Mutating a minibinder against a Nitrospirota MEDS domain

The target is a MEDS domain-containing protein from Nitrospirota, possibly one domain of a longer chain: MPASGLRGIPDIPLGSHHCTFYRHSKEFLRMSASFLKAGLVNHEACVWILPSPVTFESAVYELSKHGLDGAELQATKQLQILSAHDCYFSTSLFDADAALNRLVSLFGVARQLGYRSIRAAGGPGPFLSEGRRRAFMRYEQHATEVIARHPCIGLCCYPSPHCLPATEIFDIMSTHPRAFLRTHDGWATV

The starting binder is a 66-residue minibinder: MSAEEFRKEARKVWRKGQRARKKMREERDDGKRKSRKDELEEIAEQFIKLIDEGEDDDDDDDDDDR

Structure prediction before any mutation:
């Protein structure tokens, strides 16, 4: 079972899809980089999907704190860094089937390059409309099923619940049976 | 709150929210739907307080502001 890279979280079974929450971009970067580092140092392929306003430069800088060269990792295609906008919202219409096919294609590319497993971390960022939120949550329900059939683990990161209506919080809860929550000592699985 | 107590409480709130959300989606009576919406908001407040308790201690260890 792959290591989590998160203090207090034991090894994570392949096929797992967890969610978590972040208050600001720095927190997103720290936790997701730690999660991905555990894969990068263990011959996994990694996908990093950056929510607005997180930049590619800040992601590469965060990896450098772990002694990892993000530019080299991207050149070898062990790591693929994508923006959430380009992945999910580049057109006015969100197409859940296209997003699922992209996810499967990323797994296929990693396998062709010889990686035995895949680790994905990222999130949609703040939703700008209810339509995008509903479509993304529907995609997440199917993504959980797709992830369960592949040698991968996924971490979907959402903005802090303080800014979300209760129905959004519970849609996230309904889509993810389990979550990682921050504690003063590290992390806990819910 | 100890880490074990935090984990147990957070899991209770998480499961409670999942069950309450499912019941709201199935409820057809407008009066009962409004009451279930109020219940969801109370559960959300409980969840946010748990999030704050975990994150506030972490912020003390990484003080960028002062």

Two binder helices cover the site. They meet a hydrophobic surface formed by target helix residues P161, A166, I169, F170 and M173 and strand residues C19, F21, A179, L181 and V190. Target R23, E27, D171 and R178 add charges around it.

All structures and binding changes here come from computation, not experiment. Each candidate is built on the best design so far, called the reference, and compared with it.

1. W14->E + A44->M alters both helices. Binder W14 lies against target C19, F21, M173, R178, A179 and V190 and hydrogen-bonds to the P177 backbone, while A44 meets target A166 and F170. The pair is evaluated for binding, and the predicted call is strongly unfavorable. No reliable placement emerges. Glutamate probably cannot replace a large ring among nonpolar neighbors, and methionine may crowd alanine's space.

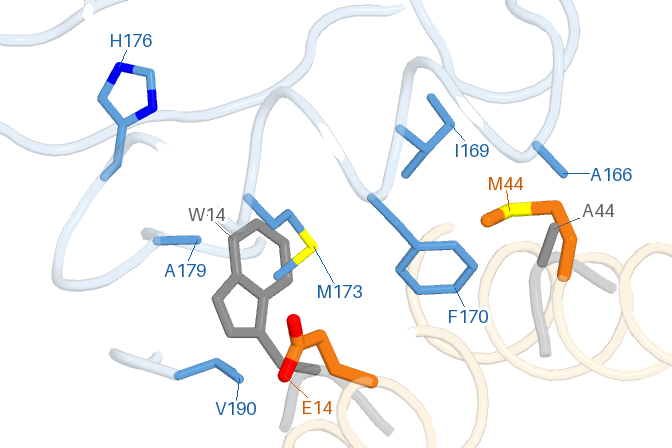
W14->E + A44->M near target A166, F170, M173 and V190, with old side chains gray, new ones orange and target residues blue. Here and below, any dashes link polar atoms that lie close in one sampled model; the text counts only contacts that most of the models share.

2. G17->Y + E55->D changes a glycine that grazes target F170 and M173, and a glutamate that rests on target R23 and R182, pairing with R23 but lying near the like charge of E27. The modelled complex appears less stable than the reference. Y17 reaches target T167 and F170, and D55 keeps the salt bridge and the repulsion. The binder moves, taking W14 away from target C19, F21 and A179, perhaps to accommodate the tyrosine.

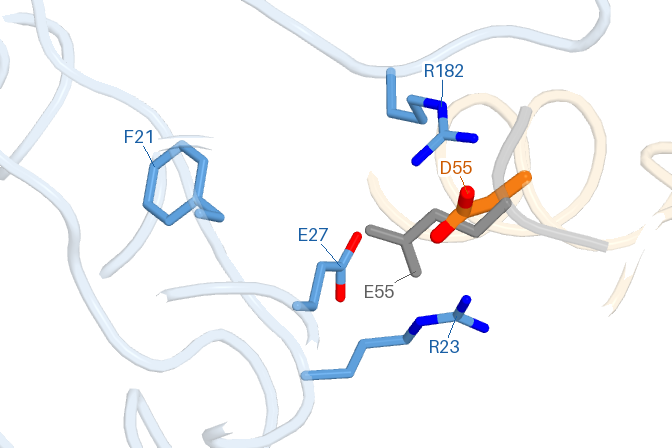
E55->D beside target R23, E27 and R182.

3. A10->Q + A44->E replaces two alanines, the first just within reach of target L181 and V190, the second against target A166 and F170. Compared with the reference, it produces far looser predicted binding. The binder has no dependable position, plausibly because longer polar side chains fit poorly against these nonpolar surfaces.

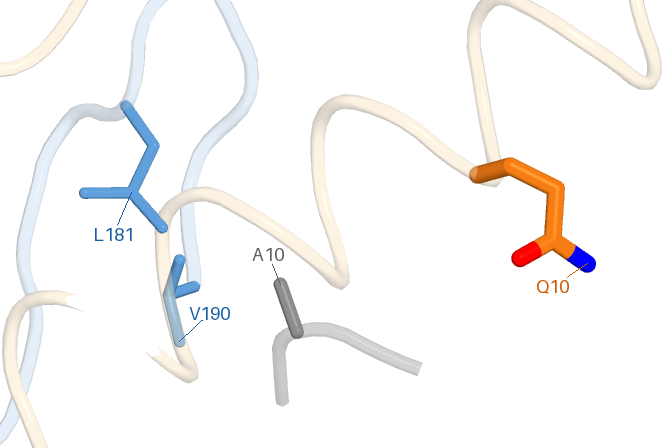
A10->Q near target L181 and V190, with the candidate laid onto the earlier design's pose.

4. Next is A10->K + D52->T, where A10 skims target L181 and V190 and D52 hydrogen-bonds to target H162. The prediction is that it reduces binding. The placement is too uncertain to read contacts from. Lysine may be too long and charged for this spot, or threonine may miss the histidine.

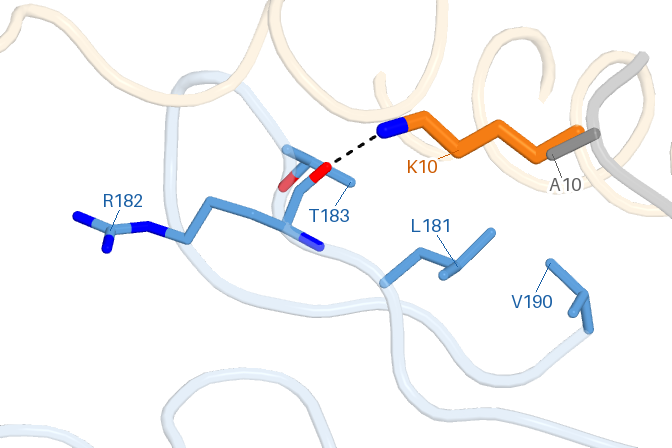
A10->K near target L181, T183 and V190.

5. R11->L + R25->F removes two positive charges. Binder R11 touches target V190 near the like-charged R178, and R25 forms a salt bridge with target D171. The predicted call on binding is neutral. L11 keeps the V190 contact, while F25 finds no lasting partner. Relief from repulsion may offset the lost bridge, or neither may matter much.

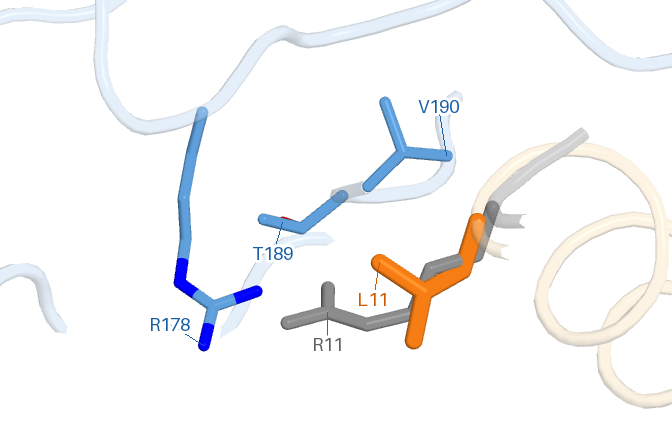
R11->L beside target R178, T189 and V190.

6. I43->F + D61->N changes an isoleucine resting on target F170 and a loop aspartate with no regular target partner. Carrying it, the complex is predicted to be less stable than the reference. F43 meets target M173 instead, binder A44 also loses F170, and N61 stays free. The larger ring probably disturbs the fit around F170.

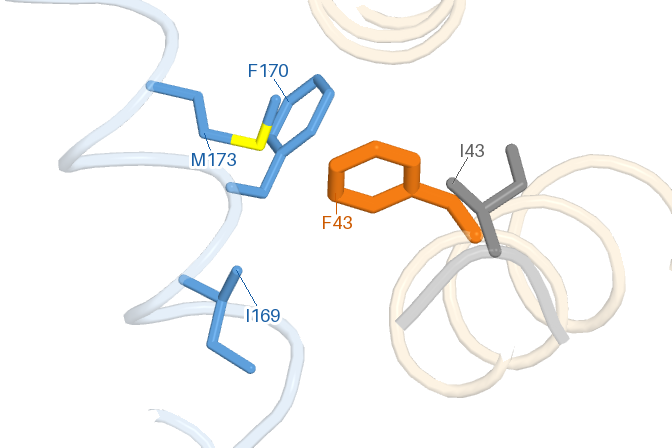
I43->F near target I169, F170 and M173.

7. In F47->M + D56->W, the phenylalanine sits among target F21, P161, I169, M173 and L181, and the loop aspartate only brushes target R23. The candidate gives predicted binding about equivalent to the reference. M47 contacts target I169, F170 and M173, and W56 reaches target R30, R182 and W187. The binder shifts, and W14 loses the same partners as in candidate 2, so that loss need not be costly. Methionine may be an adequate filler, or the new tryptophan may compensate.

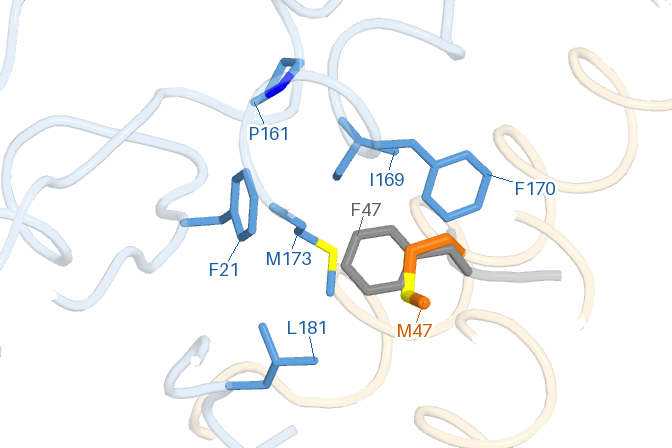
F47->M among target F21, P161, I169, F170, M173 and L181.

8. Consider R21->M + D58->P. Binder R21 lies along target F170 and pairs with D171, while loop residue D58 has no persistent contact. The change is predicted to do essentially nothing to binding. M21 keeps F170 but gives up the salt bridge, and P58 remains unengaged. The arginine's charge therefore seems dispensable when a nonpolar chain still covers the ring.

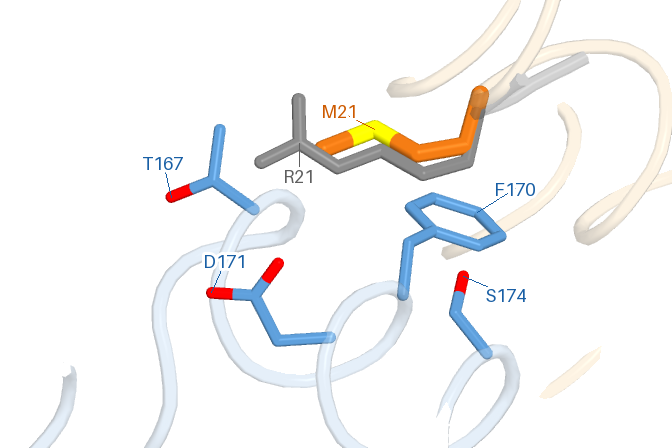
R21->M beside target F170 and D171.

9. R25->E + F47->V reverses the charge paired with target D171 and shrinks the residue that spans target F21, P161, I169, M173 and L181. The computed verdict on binding is unfavorable. E25 has no stable partner, and V47 reaches only target F170. Valine probably leaves the hydrophobic hollow underfilled, though an acid near D171 could also contribute.

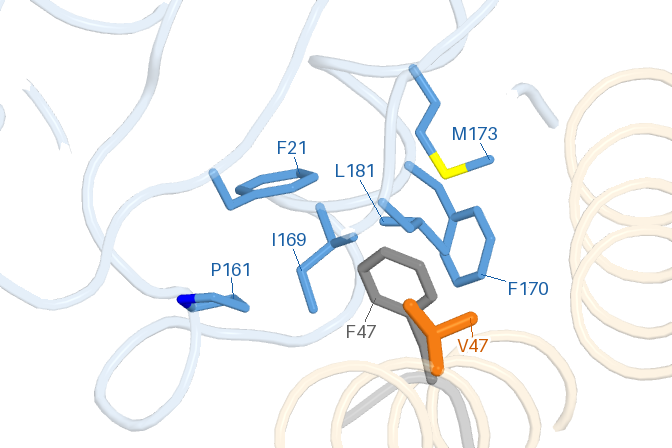
F47->V with target F21, P161, I169, F170, M173 and L181.

10. R25->G + E41->K removes the arginine that pairs with target D171 and flips a glutamate at the fringe of target A166. The modelled complex appears about as stable as the reference. Neither new residue holds on to the target. Together with candidate 5, this suggests that the R25 bridge is expendable, which points toward V47 as the problem in candidate 9.

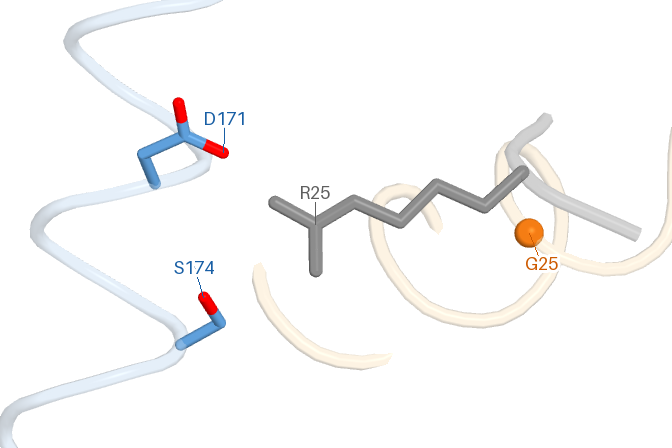
R25->G near target D171 and S174.

11. R21->K + D59->L swaps the arginine on target F170 and D171, along with a loop aspartate that makes no consistent contact. Predicted binding comes out roughly equivalent to the reference. K21 preserves both the ring contact and the salt bridge, as its long chain and positive tip would suggest. L59 only grazes target R30, R182 and H184.

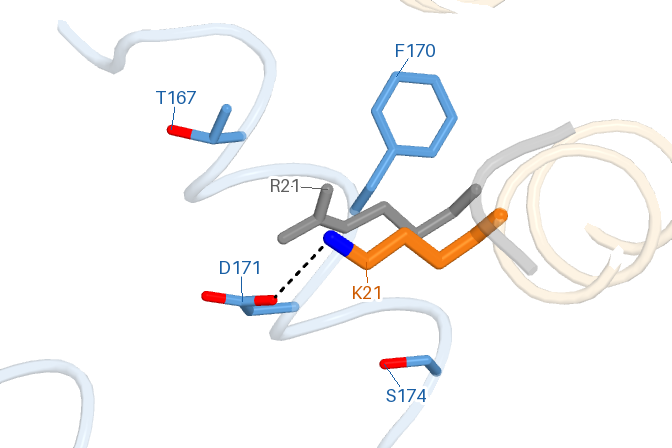
R21->K beside target F170 and D171.

12. R11->K + F47->V changes the arginine on target V190, near R178, and the phenylalanine nested between target F21, P161, I169, M173 and L181. The pair is predicted to reduce binding. K11 retains V190, whereas V47 hardly reaches even target F170. Valine has now lost ground with different partner mutations, strengthening the inference that position 47 needs a larger side chain.

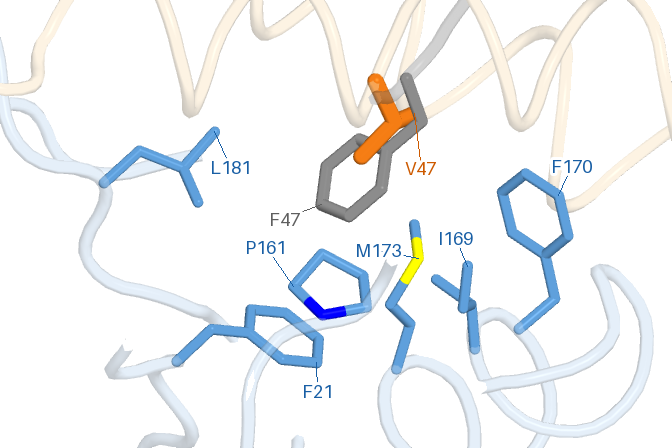
F47->V amid target F21, I169, F170, M173 and L181.

13. W14->T + L40->N replaces the tryptophan spread from target C19 and F21 to M173 and V190, plus a leucine on target F170. The predicted effect on binding is strongly unfavorable. No trustworthy arrangement of the complex is found. Both mutations trade hydrophobic bulk for a smaller polar group. The result echoes candidate 1, although W14 is not changed alone in either.

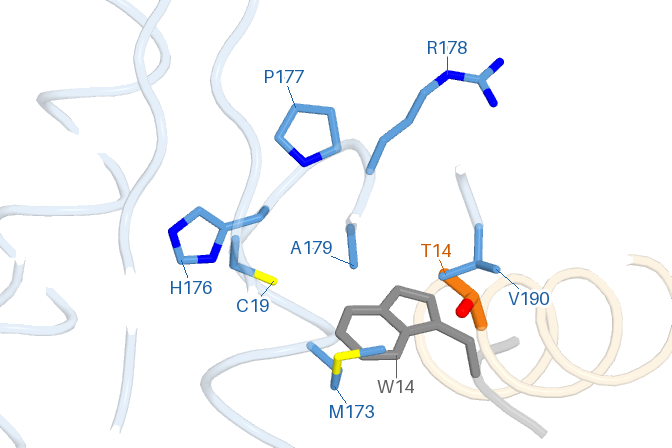
W14->T near target C19, M173, R178, A179 and V190.

14. I43->L + E55->R reshapes a residue on target F170 and reverses the glutamate that pairs with target R23, touches R182 and lies close to E27. The complex is predicted to be far more stable, and this candidate becomes the reference. L43 stays on F170. R55 still lies against R23 and R182 but now forms a salt bridge with E27, at the price of a like charge near R23. Binder F6, R7 and M24 gain contacts with target L181, T189 and T167, respectively. The new charge pairing, a better fit by leucine, or both could be responsible.

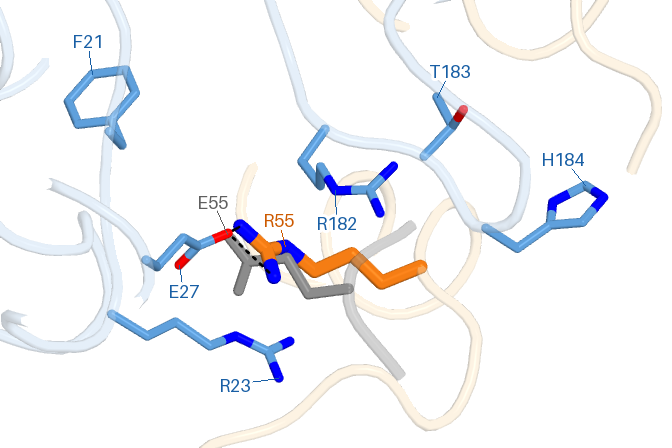
E55->R among target R23, E27 and R182.

15. R36->F + L50->G, made on the reference carrying L43 and R55, changes two second-helix residues that have no sustained contact with the target. It produces far looser predicted binding, with no credible docked position. Lost target contacts cannot account for this. Glycine favors helices poorly, and removing leucine may weaken the binder's own core.

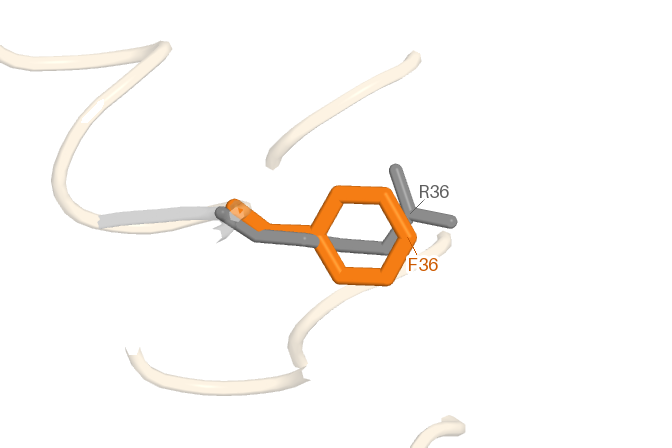
R36->F, with the candidate laid onto the earlier design's pose and no target residue close enough to draw.

16. R36->F + E53->D also changes two second-helix residues that do not engage the target. It is predicted to enhance binding and becomes the reference. Neither F36 nor D53 gains a partner, so the contacts do not explain the improvement. Since F36 is tolerated here, G50 is the likelier culprit in candidate 15.

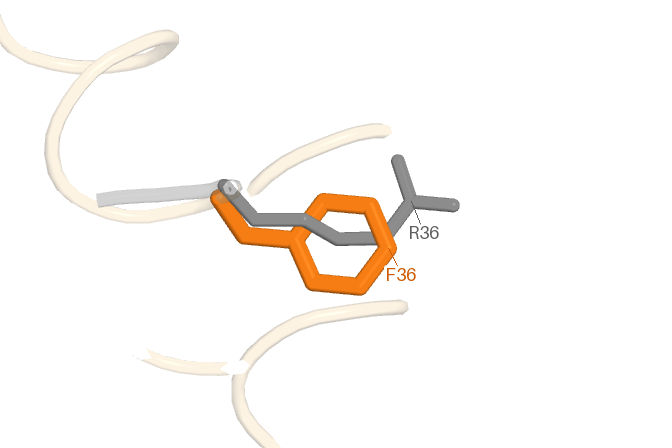
R36->F, with no target residue near enough to be shown.

17. R7->G + D65->N removes a first-helix side chain resting on target A188 and neutralizes a tail aspartate that skims target K26. The computed call on binding is unfavorable, and the reference stands. G7 comes only faintly into contact with target A188, T189 and V190, and N65 has no partner. Glycine may cost both contact surface and helix stability.

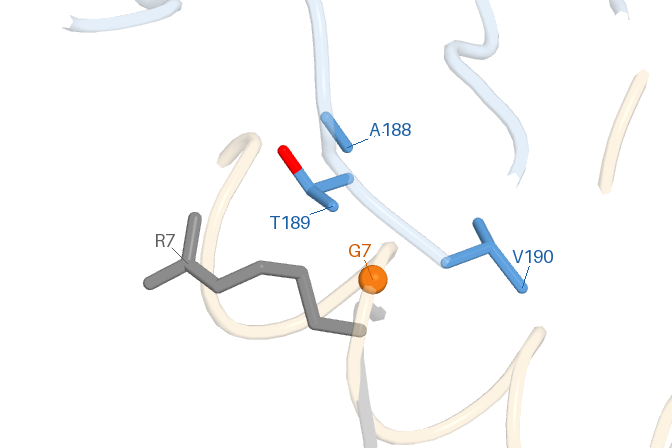
R7->G near target A188, T189 and V190.

The best design is candidate 16, which carries R36->F + I43->L + E53->D + E55->R and is predicted, with a confidently modelled interface, to bind far better than the start: MSAEEFRKEARKVWRKGQRARKKMREERDDGKRKSFKDELEELAEQFIKLIDDGRDDDDDDDDDDR

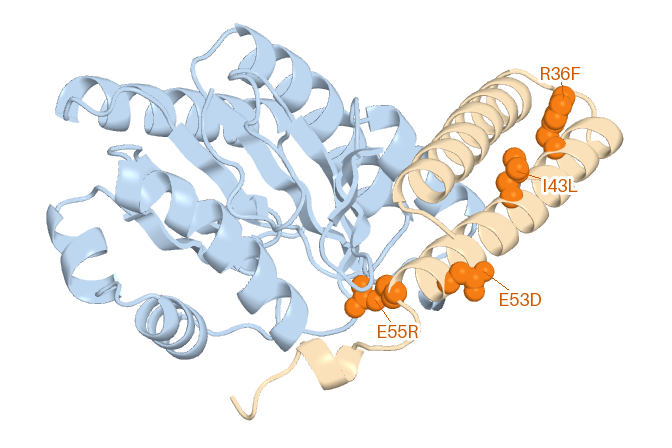
The final complex, with the target pale blue, the binder pale orange and side chains that differ from the start as orange spheres.

Against this target, the predictions favor large hydrophobic side chains at binder positions 14 and 47. W14 covers target C19, M173, R178 and A179, and F47 fills the space among target F21, P161, I169, M173 and L181. Methionine at 47 holds level when accompanied by W56. Around target F170, the favored design has leucines at 40 and 43, and it keeps small alanines at 10 and 44.

At the rim, it places R55 beside target E27 and retains D52 for target H162 and R7 against target A188. Positions 11, 21 and 25 appear more forgiving, and either salt bridge to target D171 can be given up with little predicted change.

Because mutations come in pairs, individual blame remains an inference. The predictions nevertheless argue against smaller polar residues at 14 or 40, valine at 47, aromatic rings at 17 or 43, long side chains at 10 or 44, and glycine at helix positions 7 or 50.